Mutating a nanobody against a Eubacteriales mobilization protein

The target is a mobilization protein from Eubacteriales, possibly a single domain of it.

Target sequence: MRSKTLGINVRVTPEEKEKLLKNADYCALSLSEYLRRLGLEMNVEATVREKDYRLFRQLKQLRAAIPQLEKDEIIRCIDAILKELR

Starting nanobody, numbered sequentially along the chain: QVQLQESGGGLVQAGGSLRLSCAASGNTDTINAMGWYRQAPGKEREFVAGISTRGRTLYADSVKGRFTISRDNAKNTVYLQMNSLKPEDTAVYYCAVSLVPFTTTPDGYLYWGQGTQVTVSS

In silico complex, binder last:
């Protein structure tokens, strides 16, 4: 059963909407839930999106490290990245 | 999830030694390297030393010859032996794990410890 039954309307510029949507997405939250948590002074943290960004960085670092790695090491790194993505 | 627990920090006089430990627990099968980073107040976190699961090591130039990283393969534990300590080594030392060896940039690491304070007095 849904506990949230009331709405609030907020007018924003197009640029503000884009930024708010991006920030909510970084926290793996809907826009409305993101705004609700901020307004209630609850903690919001970048979670799945920040982790995905760090995994992207890890993949780039793997590509750069390939000349120094054996085939089995490369496979192990790829498997580790894939496992963390799930 | 990987949890990291650092220990061994403290207050020491210049020229002295400390040994830091970092134990990894949880889903550790994705760990392909472990490393130490440090952060002094008002400065960016910087790489200190790293060791891969194959035992290959990498050191920042500022600590070469003074610090030695090692690992206990059976326990997913890494150690940092810090000798000839200088006041500029004063910082919070963080353990971190990486999915890729030879990584020195901190923004690519997934899991970090809480940090342990090292203070070197003159």
């Amino acid at each position: 059963m849904r506990s949230k039954t009331l709405g609030i309307n907020v007018r924003v510029t197009p640029e503000e909407k884009e930024k708010l949507l991006k920030n909510a997405d970084y926290c793996a939250l809907s826009l409305s839930e993101y705004l609700r948590r901020l307004g209630l002074e609850m903690n919001v943290e970048a979670t799945v999106r920040e982790k995905d960004y760090r995994l992207f960085r890890q993949l780039k670092q793997l590509r750069a490290a390939i000349p120094q790695l054996e085939k089995d090491e490369i496979i192990r790194c790829i498997d580790a990245i894939l496992k963390e993505l799930r | 999830q990987v949890q990291l627990q650092e220990s061994g920090g403290g207050l020491v006089q210049a020229g002295g030694s400390l040994r830091l430990s970092c134990a990894a627990s949880g889903n550790t099968d994705t760990i392909n390297a472990m490393g130490w980073y440090r952060q002094a107040p008002g400065k960016e976190r910087e790489f200190v030393a790293g060791i891969s699961t194959r035992g290959r090591t990498l050191y920042a130039d500022s600590v070469k010859g003074r610090f030695t990283i090692s690992r206990d393969n059976a326990k997913n534990t890494v150690y940092l032996q810090m000798n000839s300590l200088k006041p500029e080594d004063t910082a919070v030392y963080y353990c971190a794990v990486s999915l890729v060896p030879f990584t020195t940039t901190p923004d690519g690491y997934l899991y970090w410890g809480q940090g342990t304070q090292v203070t070197v007095s003159s």

All structures and outcomes here are computed, so every statement about binding is a prediction rather than a measurement.

The first mutant carries S98D in the binder's CDR3 loop, where serine hydrogen-bonds to target Q58. The modelled interface deteriorates, and the starting design remains the current lead. The mutant cannot be placed reliably, perhaps because a charge is costly to bury where a neutral hydroxyl sat.

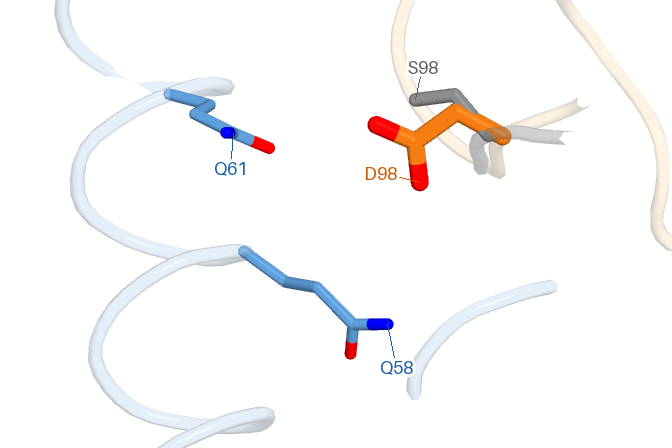
Binder S98D beside target Q58 and Q61, with the old side chain gray, the new one orange and target residues blue. In every panel, a dashed line is a polar contact in that particular model; the text counts only contacts that most of the models share.

F102E replaces a CDR3 ring that rests against target Q68 and L69. This mutant scores below the current lead. Its binding geometry is uncertain, but glutamate is probably a poor partner for the nonpolar leucine.

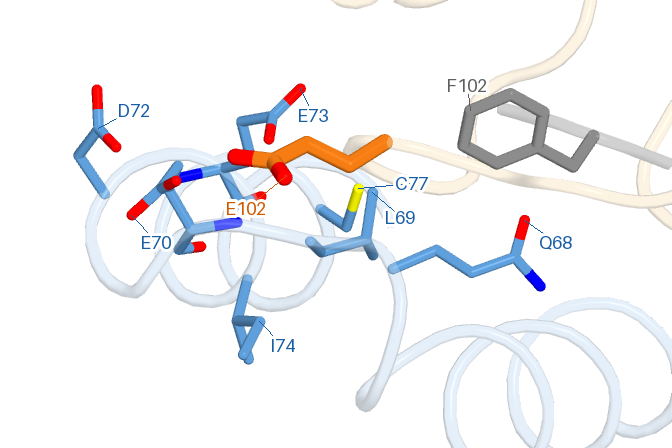
Binder F102E laid onto the earlier pose, near target Q68, L69, E70 and E73.

S98I puts a branched hydrocarbon in place of the serine bonded to target Q58. The change is computed to be strongly unfavorable. No dependable pose emerges. With both aspartate and isoleucine faring badly, the site seems to need a small, neutral hydrogen-bonding group.

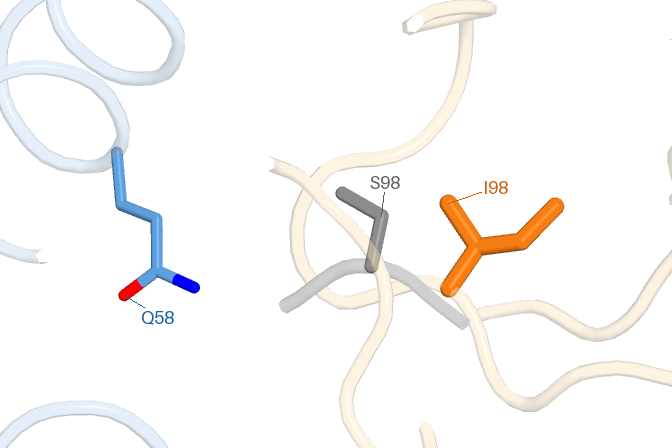
Binder S98I beside target Q58.

P101A and T103D arrive together in CDR3, where proline touches target L69 and threonine lies against target Q61 and hydrogen-bonds to it. The pair scores below the current lead, with no clear placement. A looser loop or the added charge could be responsible.

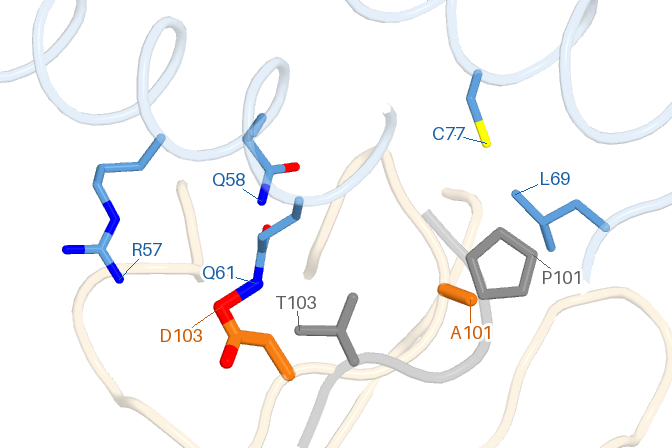
Binder P101A and T103D with target Q58, Q61, L69 and C77.

L99Y enlarges a CDR3 leucine that nestles among target Q58, A80, I81 and E84 and bonds to Q58 through its backbone. The modelled interface deteriorates. The new contacts are unresolved, though a rigid phenol ring may be too bulky for this space between helices.

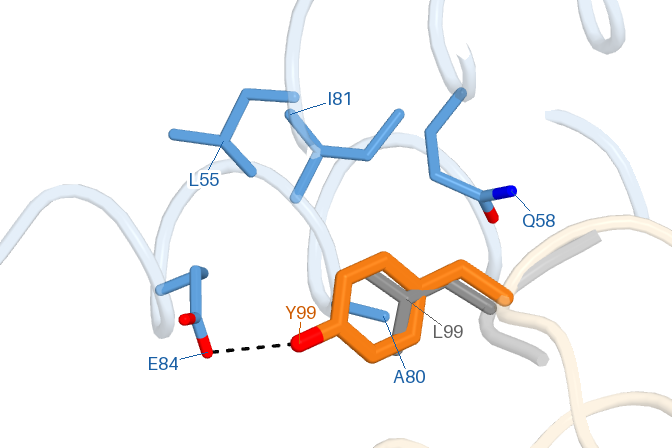
Binder L99Y among target Q58, A80, I81 and E84.

The next mutant combines S52T in CDR2, where serine has no steady partner, with L110M in CDR3, where leucine touches target L55 and E84. The modelled interface improves, and both mutations enter the current lead. T52 also lacks a steady contact, while M110 lies along target K51, R54, L55 and Q58 and makes a backbone hydrogen bond to that arginine. Elsewhere, binder N32, V100 and P101 gain contacts, while T30 loses its bond to target E84 and R56 its links to target Q68 and E73. Flexible methionine plausibly follows the helix surface better, although its effect is not separated from that of S52T.

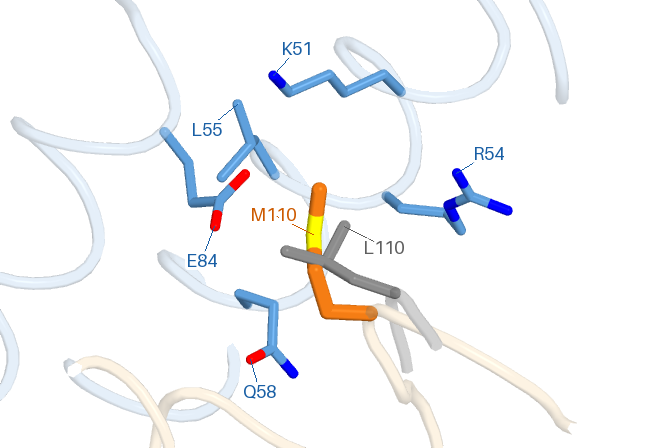
Binder L110M with target K51, R54, L55, Q58 and E84.

P101Y and D107L alter a CDR3 proline touching target L69 and C77 and an aspartate whose backbone bonds to target R57. Together they are computed to be unfavorable. Y101 keeps L69 and trades C77 for target A65, while L107 only grazes R57. Losing the bond and the negative charge beside that arginine may be the cost, but the tyrosine could also contribute.

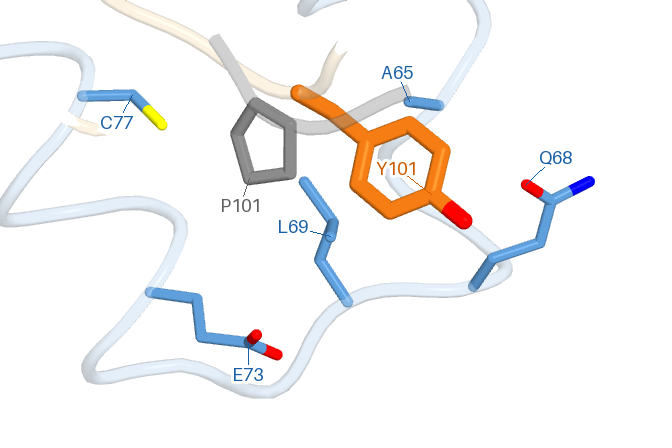
Binder P101Y near target A65, L69 and C77.

T30D changes a CDR1 threonine resting on target A80 and K83, and S98D again replaces the serine bonded to target Q58. The mutant scores far below the current lead and has no trustworthy pose. S98D is unfavorable alone in the starting design, so it probably explains part of the loss.

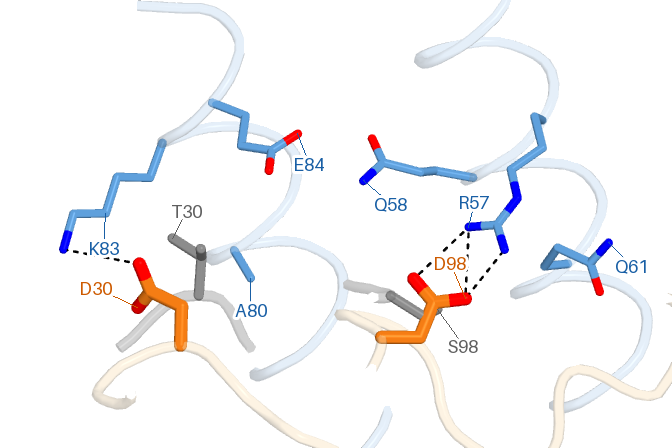
Binder T30D and S98D with target Q58, A80, K83 and E84.

Y111F removes the hydroxyl from a CDR3 tyrosine that both touches and hydrogen-bonds to target E84. The modelled interface is essentially unchanged, and the current lead keeps tyrosine. The ring still meets E84, which now bonds to binder N27 and the backbone of binder Q1, possibly compensating for the lost bond.

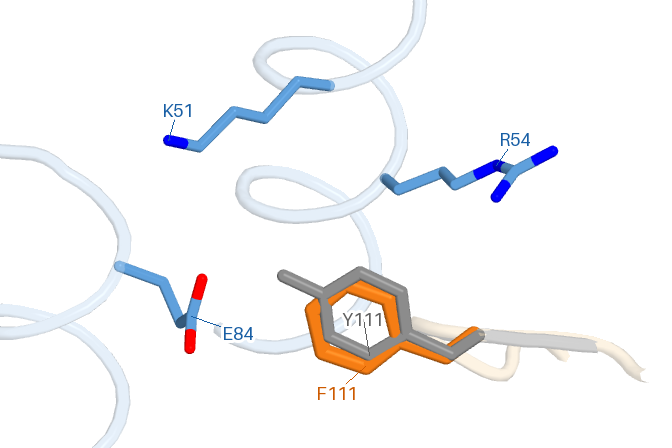
Binder Y111F near target K51, R54 and E84.

N32F replaces a CDR1 asparagine that hydrogen-bonds to target R76 and touches target C77. It scores above the current lead and is carried forward. F32 gives up the bond but stays on C77, while binder P101 shifts from C77 to target A65 and gains a backbone bond to target Q61. The ring likely covers the nonpolar surface around the cysteine better than an amide does.

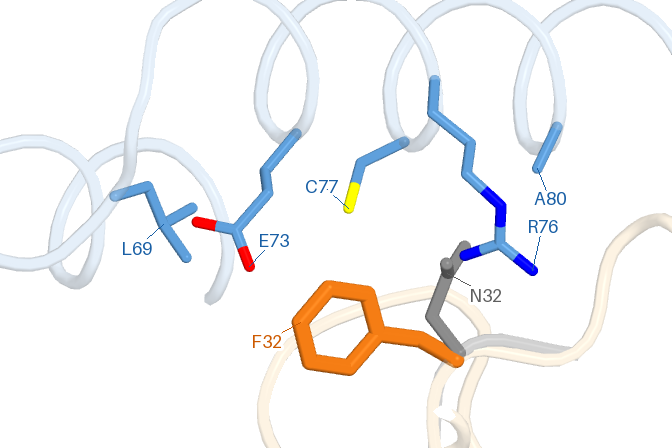
Binder N32F with target L69, R76, C77 and A80.

L99T shortens the leucine seated among target Q58, A80, I81 and E84. The modelled interface deteriorates sharply, leaving the binder's position uncertain. Since the larger tyrosine also fares poorly, this hollow appears matched to leucine's size and nonpolar character.

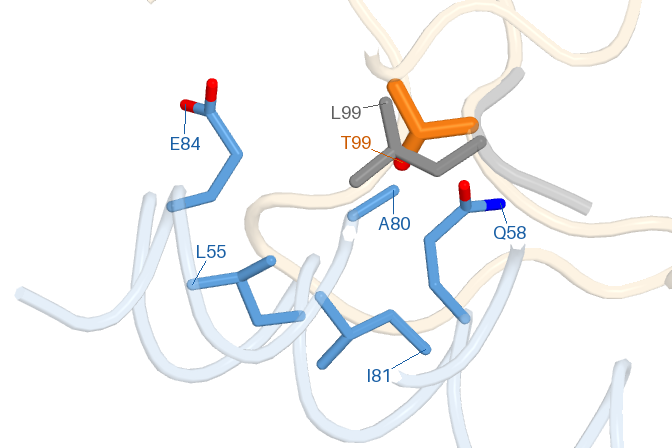
Binder L99T laid onto the earlier pose, among target Q58, A80, I81 and E84.

V100E introduces an acid at the CDR3 valine that contacts target Q58, Q61, L62 and C77. The mutation is computed to be highly unfavorable. No reliable complex results, presumably because a carboxylate would shed water beside L62 and C77 without a countercharge.

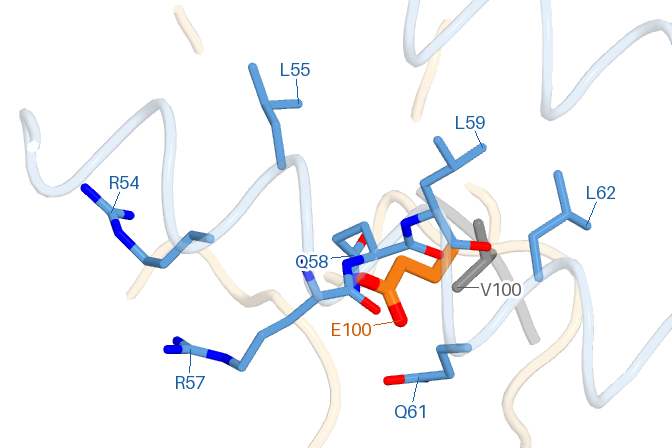
Binder V100E laid onto the earlier pose, near target Q58, Q61 and L62.

M110Q exchanges the methionine lying along target R54, L55 and Q58 for an amide of similar length. This mutant scores far below the current lead. Its contacts cannot be assigned, but the comparison suggests that nonpolar character matters here and reach alone is insufficient.

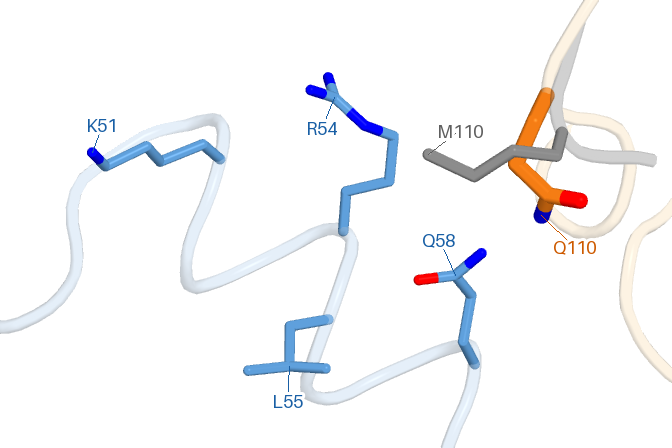
Binder M110Q with target K51, R54, L55 and Q58.

T53Q lengthens a CDR2 threonine that only brushes target R76. The mutant scores about level with the current lead and is not adopted. Glutamine's contact is just as marginal, as might be expected at the rim, and binder D107 loses its backbone bond to target R57 without evident cost.

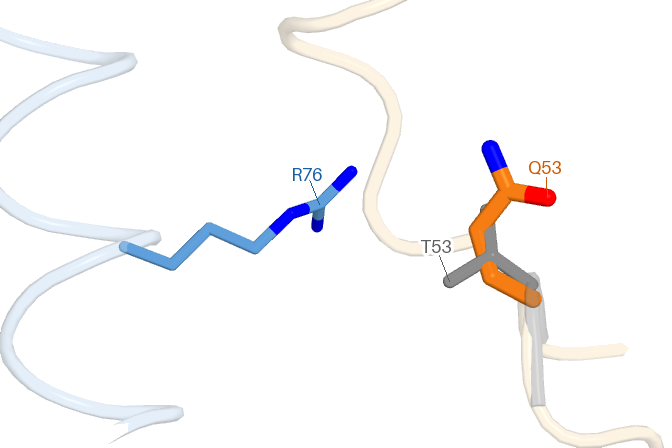
Binder T53Q beside target R76.

D29N neutralizes a CDR1 aspartate salt-bridged to target K83, while G108N adds a side chain to a CDR3 glycine whose backbone bonds to target Q58 and Q61. The modelled interface deteriorates greatly, and no pose is well supported. The lost charge pair, crowding at the glycine, or both could explain it.

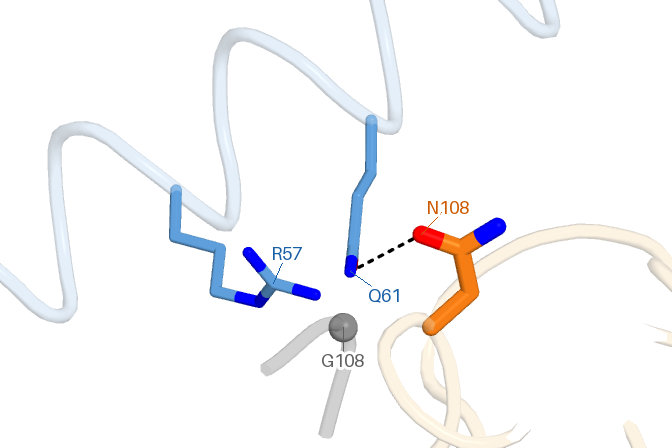
Binder G108N near target R57 and Q61.

L99G and V100H change adjacent residues that together cover target Q58, Q61, L62, C77, A80, I81 and E84. The combination is computed to be very unfavorable. Its geometry is unsettled, but stripping away one aliphatic side chain and making the other polar and bulky probably disrupts the core of the interface.

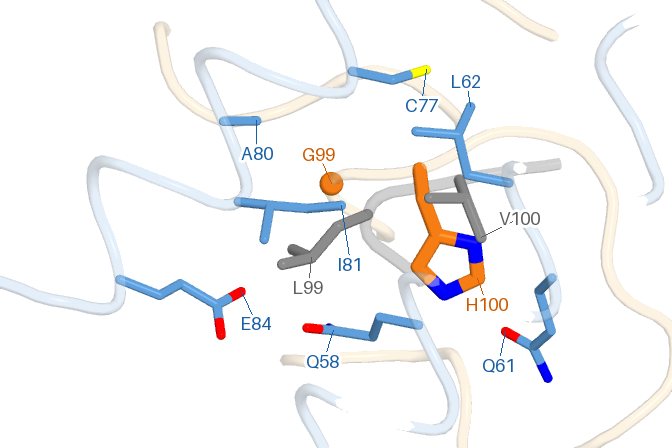
Binder L99G and V100H among target Q58, L62, C77, A80 and I81.

Y109F takes the hydroxyl off a CDR3 tyrosine in glancing contact with target R54 and Q58. The modelled interface improves, and this mutant becomes the current lead. F109 merely skims Q58. Elsewhere, binder R54 loses a salt bridge to target D72, V100 its contact with target Q61, and D107 its backbone bond to target R57. The contacts do not explain the gain.

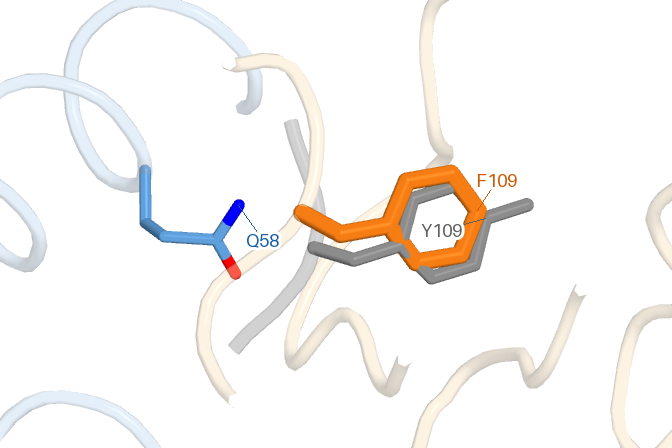
Binder Y109F beside target Q58.

V100I enlarges the valine touching target Q58, L62, C77 and I81, and M110L restores leucine where methionine meets target R54, L55 and Q58. The pair scores far below the current lead and cannot be placed with confidence. Both changes preserve hydrophobicity, so shape probably matters at one or both sites.

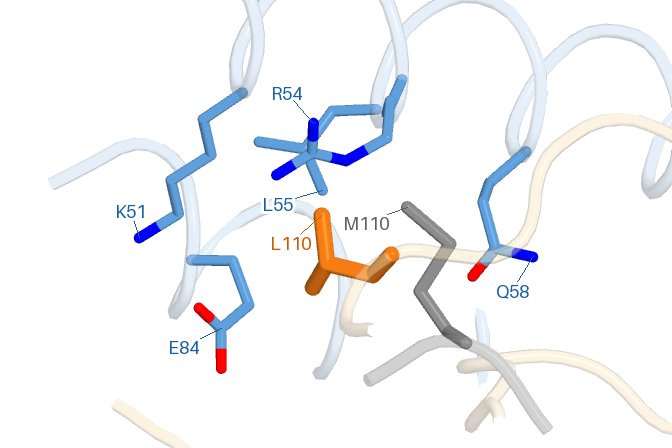
Binder M110L with target K51, R54, L55, Q58 and E84.

The best design carries N32F, S52T, Y109F and L110M. Its interface is confidently modelled and scores far above that of the starting nanobody.

Final sequence: QVQLQESGGGLVQAGGSLRLSCAASGNTDTIFAMGWYRQAPGKEREFVAGITTRGRTLYADSVKGRFTISRDNAKNTVYLQMNSLKPEDTAVYYCAVSLVPFTTTPDGFMYWGQGTQVTVSS

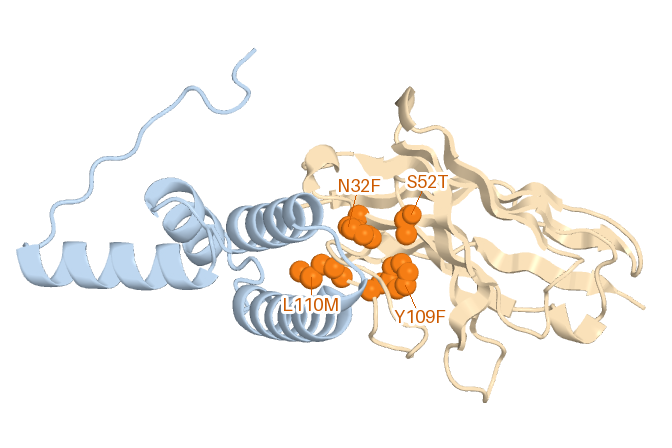
The whole final complex, with the target pale blue, the binder pale orange and side chains that differ from the start as orange spheres.

Against this target, the predictions favor closely fitted nonpolar side chains on the helices. Binder L99 sits against target A80, I81 and E84, V100 against target L62, C77 and I81, and a flexible M110 along target R54, L55 and Q58. An aromatic F32 covers target L69 and C77. Phenylalanine is also preferred to tyrosine at binder position 109, for unclear reasons, whereas positions 53 and 111 tolerate the changes tried.

Around that core, the predictions favor keeping a small, neutral S98 to bond with target Q58. The best design also retains binder D29 and D107 opposite target K83 and R57, P101 on target A65 and L69, and T103 and G108 beside target Q61, though these are tested only in paired mutations. The changes to avoid are acids at binder positions 98, 100 and 102, added bulk at 98, a polar amide at 110, and larger, smaller or more polar replacements for L99.